# Fitting a minibinder to the helical face of an ArsR regulator

The binder covered a mostly helical surface of its target, an ArsR family transcriptional regulator from a Candidatus Aminicenantes bacterium. A helix near the target's N-terminus and helical segments further along the chain formed a leucine-rich patch with charged residues around it. All structures and binding outcomes described here were predicted by computation, not measured.

Target sequence: MIKLSYEQKIREVSTWLEALANPLRLKLFRLLAEGDFCVCELQRLLEVEQSRLSHQLRLLRLSGLIEAKEEGRWSVYSMAPKWKKHPLVVALKEALPMEALEKEAIERTKRESLRLKRLTPAQV

Starting binder, 68 residues: MREIREGRKGYSVLARLAVALLEAEFSGEERRRFVREFVRVAREARRRGLSQAEADAELARALRRFLS

Binder helix 2 made most of the contacts. Each round applied edits to the baseline, the best design up to that point.

## Helix 2 and the salt bridges

Round 1 combined E25D and R64K. Binder Glu25 lay against target Val13 and Trp16, with a salt bridge to Lys82 and a hydrogen bond to His86, while binder Arg64 paired with target Glu18. The calculation strongly disfavored the variant, and no reliable pose emerged. Both charges were conserved, so side-chain reach or geometry probably mattered.

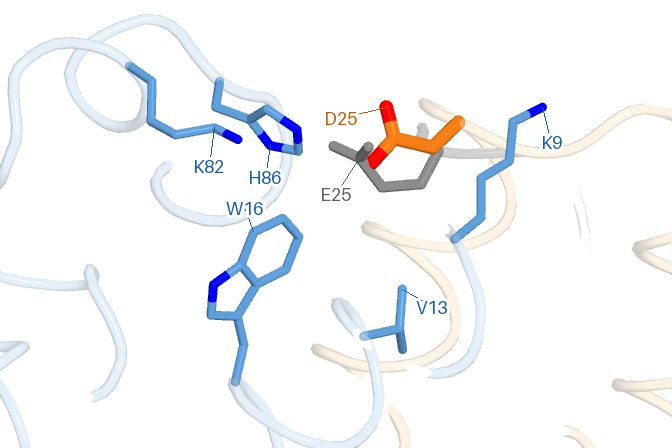
E25D is shown with the old side chain in gray, the new one in orange, and target residues including Trp16, Lys82 and His86 in blue. Each close-up shows one of several predicted models, with close polar atoms joined by dashes; only those that persist from model to model count as bonds in the text.

Round 2 tried F26M and R64Q, replacing a ring that touched target Tyr6, Lys9 and Ile10, and the partner of target Glu18. The modelled interaction was essentially unchanged, and the baseline stayed. Binder Met26 kept those contacts and, like binder Leu22, gained one with target Val13. Binder Gln64 hydrogen-bonded to Glu18, so both replacements seemed adequate substitutes.

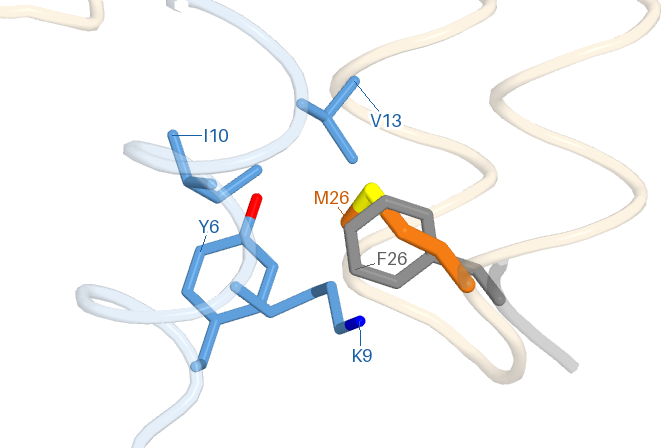
F26M is shown with target Tyr6, Lys9, Ile10 and Val13.

In round 3, E25D and R64M altered the salt-bridge partners of target Lys82 and Glu18. The pair was expected to reduce affinity sharply, and the binder could not be placed with confidence. Suspicion fell on the edit shared with round 1, since aspartate is one carbon shorter than glutamate, although it was never tested alone.

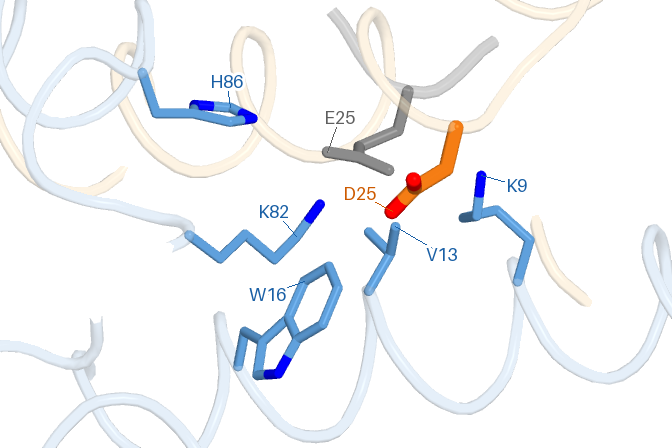
E25D is laid onto the baseline pose beside target Trp16, Lys82 and His86.

Round 4 brought R5K and A18K. Binder Arg5 had no lasting contact, whereas binder Ala18 rested on target Leu17. The modelled interaction became far weaker, with no dependable pose. A likely cause was the cost of stripping water from a lysine to set it against a leucine.

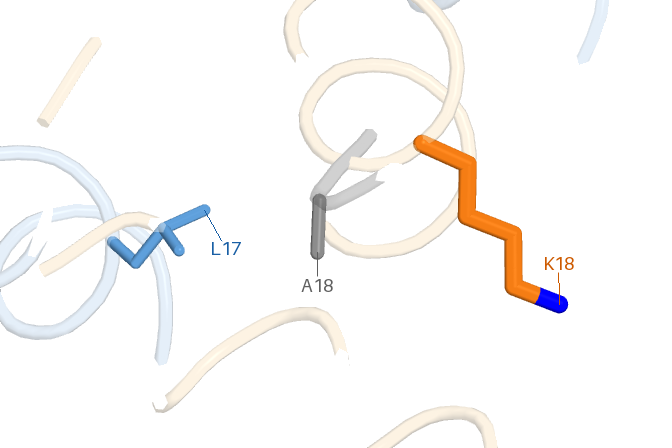
A18K is laid onto the baseline pose next to target Leu17.

Round 5 paired R5K, again without a steady partner, with E25L, which removed the carboxylate facing target Lys82 and His86. This was heavily disfavored by the calculation, and the pose was uncertain. Leucine can form neither of those polar bonds, which plausibly explained the loss.

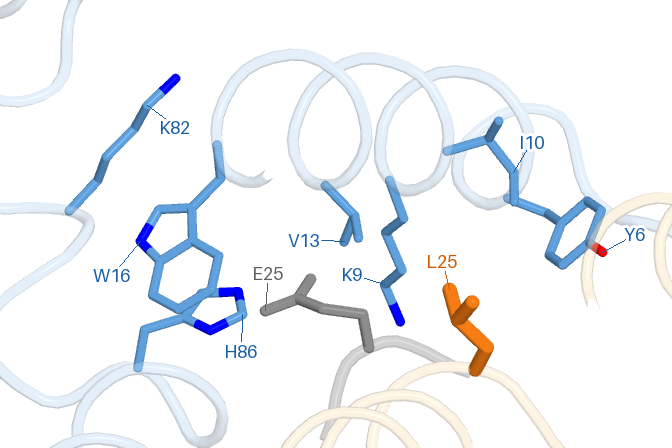
E25L appears among target residues including Val13, Trp16, Lys82 and His86.

## The hydrophobic patch

Round 6 introduced L17I and A18L. Binder Leu17 touched target Leu88, Ala91 and Leu92, and binder Ala18 touched the target's own Leu17. Expected affinity stayed about level, and neither edit was kept. Binder Ile17 added target Leu20 to its neighbors, and binder Leu18 still met target Leu17, suggesting that this region tolerated different nonpolar shapes.

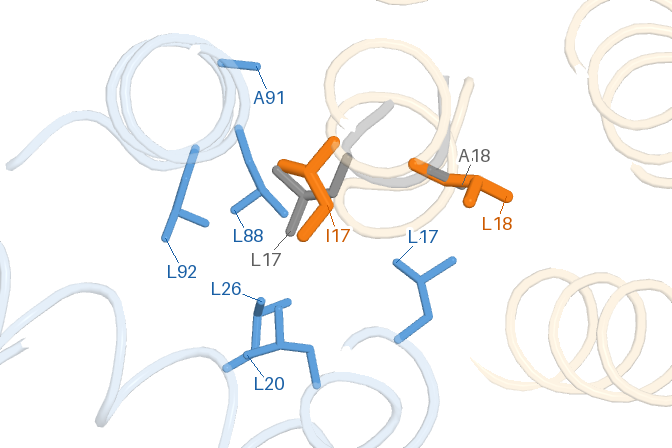
L17I and A18L face target Leu17, Leu20, Leu88, Ala91 and Leu92.

Round 7 made A20K and L21R. Binder Ala20 grazed target Pro87, Leu88 and Ala91, while binder Leu21 sat among target Val13, Trp16, Leu17 and Trp83. A large drop in affinity was predicted, with no trustworthy pose. Two long, charged side chains probably suited these oily surroundings poorly.

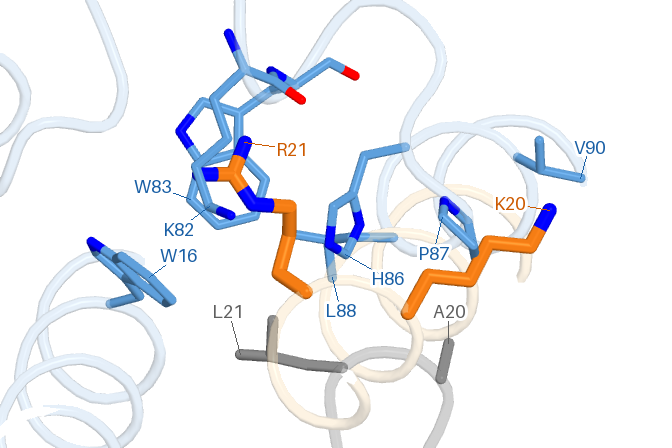
L21R and A20K are laid onto the baseline pose near target Trp16, Trp83, Pro87 and Leu88.

Round 8 enlarged two binder residues through I4W and A24M. Ile4 had no consistent contact, and Ala24 lay against target Pro87. The calculation disfavored the pair by a wide margin and left the binding mode unresolved. Methionine may have crowded the proline, though the tryptophan could also have been responsible.

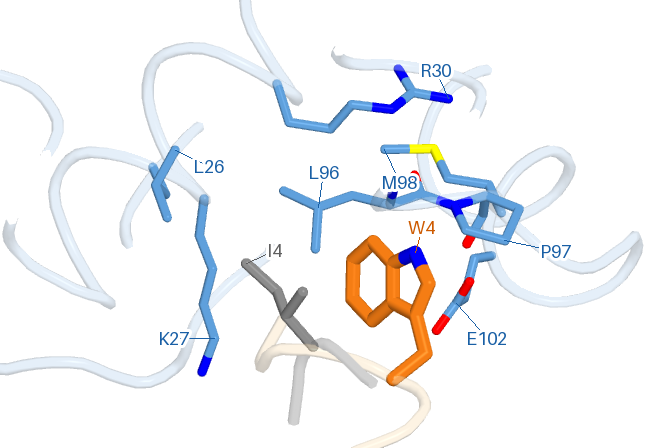
I4W is shown with target residues including Leu26, Arg30, Leu96 and Met98.

In round 9, L14N changed the binder residue covering target Leu20 and Ala21, and L21R changed the one beside target Trp16 and Trp83. The modelled interaction weakened greatly, and no convincing complex formed. Both edits put polar groups against nonpolar surface, so either could have been costly.

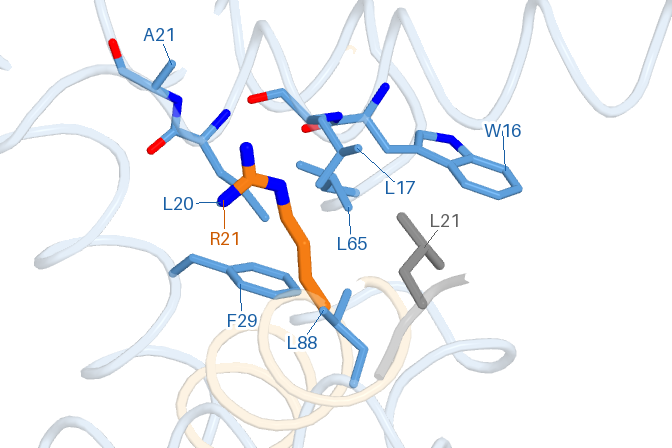
L21R is laid onto the baseline pose near target Trp16, Leu17, Leu20 and Leu88.

## The flanking helices and the middle of helix 2

Round 10 tested R64H and L67I, at binder positions that contacted target Glu18 and Ile10, respectively. The calculation was largely indifferent, so the baseline stood. Binder His64 only brushed target Ser14 and Glu18, while binder Ile67 touched target Ile10 and Arg11. Either the salt bridge contributed little or the added packing offset its loss.

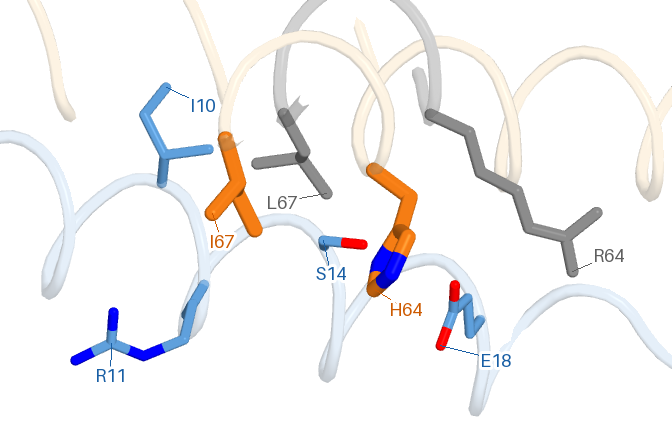
L67I and R64H are shown with target Ile10, Arg11, Ser14 and Glu18.

Round 11 combined A18I and S27E. Binder Ala18 met target Leu17, and binder Ser27 sat in a loop without a regular partner. The pair was favored by the calculation and became the baseline. Ile18 still met target Leu17, Glu27 found no steady contact, and binder Leu14 lost touch with target Leu20. These contacts did not explain the gain or show which edit produced it.

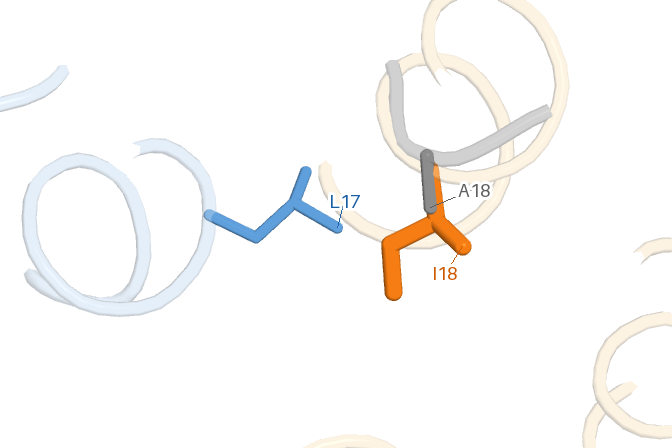
A18I is shown beside target Leu17.

Round 12 applied R8W and A45N to binder residues that made no sustained contact with the target. The edits were expected to reduce affinity and were dropped. Neither new residue engaged the target, but binder Leu67 lost a contact with target Ser14, so the effect may have been indirect.

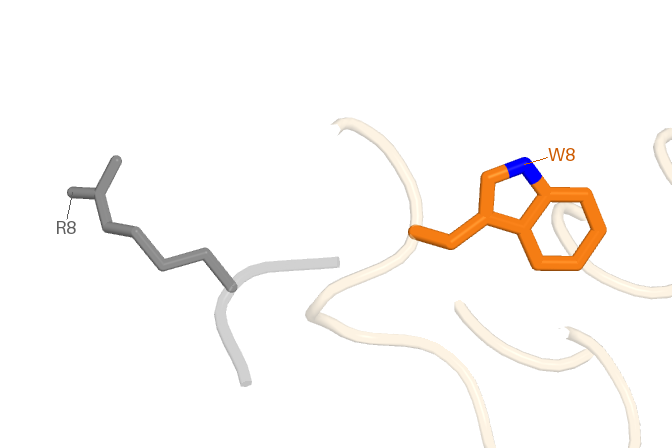
R8W is shown with the old binder laid onto the new pose and no target residue close enough to draw.

Round 13 tried M1Y and L17I. Binder Met1 skimmed target Glu102, and binder Leu17 leaned on target Leu88, Ala91 and Leu92. The modelled interaction got weaker. Ile17 kept those neighbors, while Tyr1 had no stable contact. So small a difference left the cause unclear.

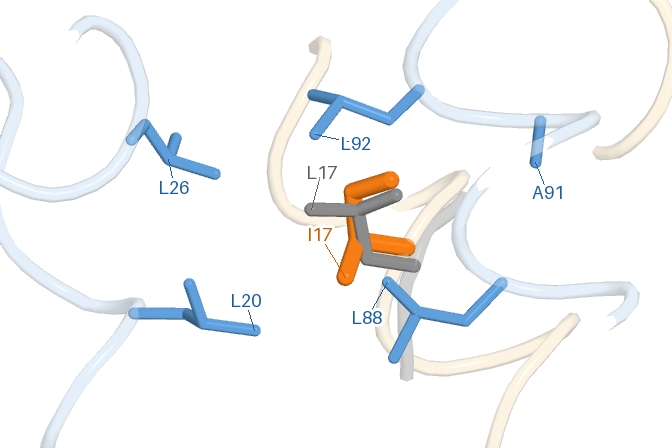
L17I is shown with target Leu20, Leu26, Leu88, Ala91 and Leu92.

In round 14, R33W and R64E replaced binder arginines that, in this baseline, lightly touched target Tyr6 and Glu18, respectively. The calculation disfavored the result. Binder Trp33 found no partner, although binder Phe34 gained contact with target Tyr6. Binder Glu64 sat near target Glu18, making repulsion between negative charges a likely contributor.

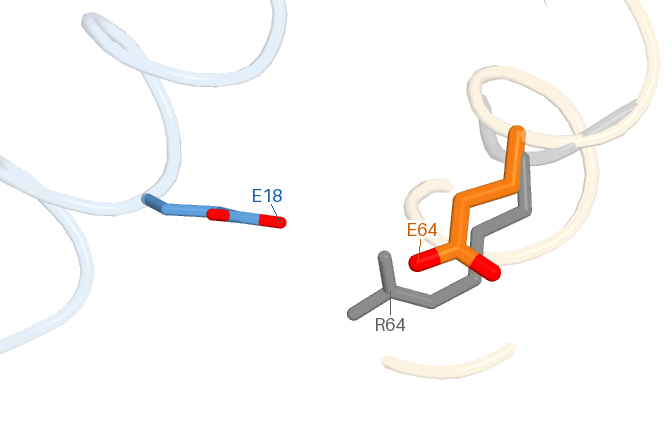
R64E is shown near target Glu18, with the old binder laid onto the new pose.

Round 15 made L14I and R64L, where binder Leu14 rested on target Ala21 and binder Arg64 just reached target Glu18. Predicted affinity fell. Ile14 only grazed target Leu20 and Ala21, and Leu64 did likewise with target Ser14 and Glu18. Isoleucine branches closer to the backbone and may have fitted less snugly, while Leu64 offered Glu18 no polar partner.

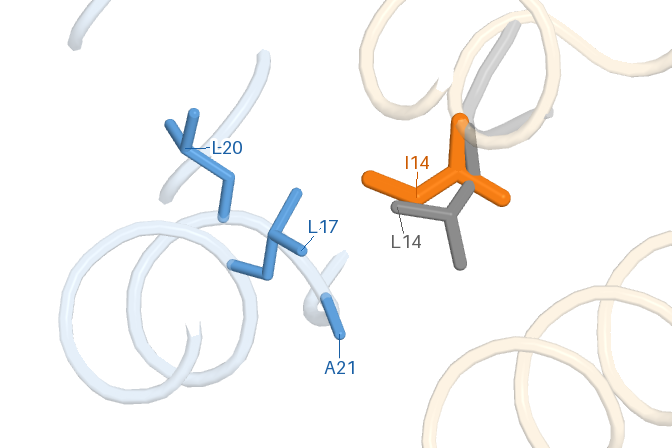
L14I is shown with target Leu17, Leu20 and Ala21.

## Around target Leu17 and Leu88

Round 16 introduced L17N and L63N. Binder Leu17 contacted target Leu88, Ala91 and Leu92, and binder Leu63 contacted target Leu17. The modelled interaction became much weaker, with no credible pose. The new amides probably lacked hydrogen-bond partners on these nonpolar surfaces.

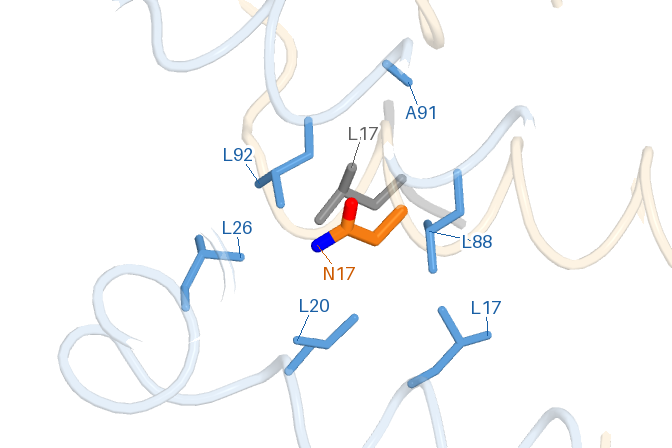
L17N is laid onto the baseline pose near target Leu88, Ala91 and Leu92.

Round 17 combined L17A and I18A. Binder Leu17 again started against target Leu88, Ala91 and Leu92, and binder Ile18 against target Leu17. The calculation strongly favored the pair, which became the baseline. Binder Ala17 only brushed Leu88 and Ala91, and binder Ala18 kept its position's contact. Elsewhere, binder Leu14, Phe34 and Phe38 gained packing against target Leu20, Tyr6 and Leu17, respectively, while binder Leu63 and Leu67 lost touch with target Leu17 and Ser14. The smaller side chains may have let the binder settle differently and bring helix 3 to the surface, though neither edit was isolated.

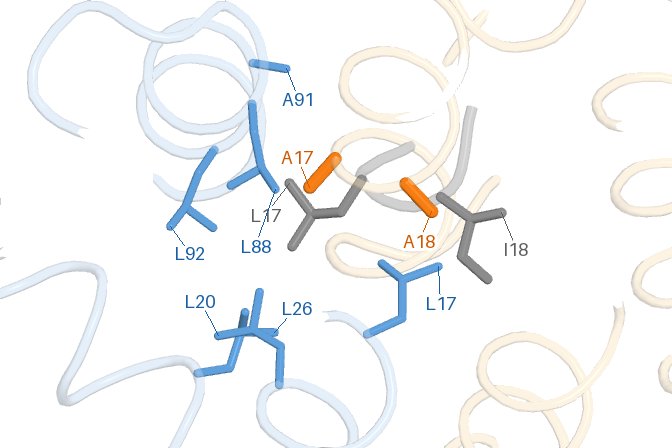
L17A and I18A are shown with target Leu17, Leu20, Leu88, Ala91 and Leu92.

## The whole interface

The round 17 design was the best overall and was expected to bind far more strongly than the start. Because position 18 had returned to alanine, it differed from the start only by L17A and S27E.

Final binder: MREIREGRKGYSVLARAAVALLEAEFEGEERRRFVREFVRVAREARRRGLSQAEADAELARALRRFLS

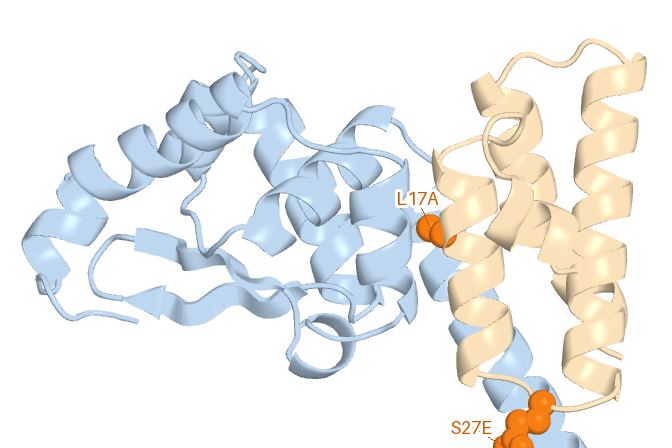
The final complex has the target in pale blue, the binder in pale orange, and side chains that differ from the start as orange spheres.

The predictions favored a nonpolar face on binder helix 2, with Val13, Leu14 and Leu21 covering the target's hydrophobic patch. Alanines at both 17 and 18 did best, although larger aliphatic residues were tolerated, and Ala24 fitted against target Pro87. Binder Glu25 appeared to need both its length and its charge to engage target Lys82 and His86.

Around this core, binder Phe26, Phe34, Phe38 and Leu67 supplied hydrophobic contact along the target's N-terminal helix. Binder Arg64 paired with target Glu18, though variants with glutamine or histidine there held level.

Since every edit came with a partner, the lessons on what to avoid remained inferences. The calculations disfavored designs that put charged or polar groups on the hydrophobic face, shortened or neutralized Glu25, enlarged Ala24, or set a negative charge opposite target Glu18.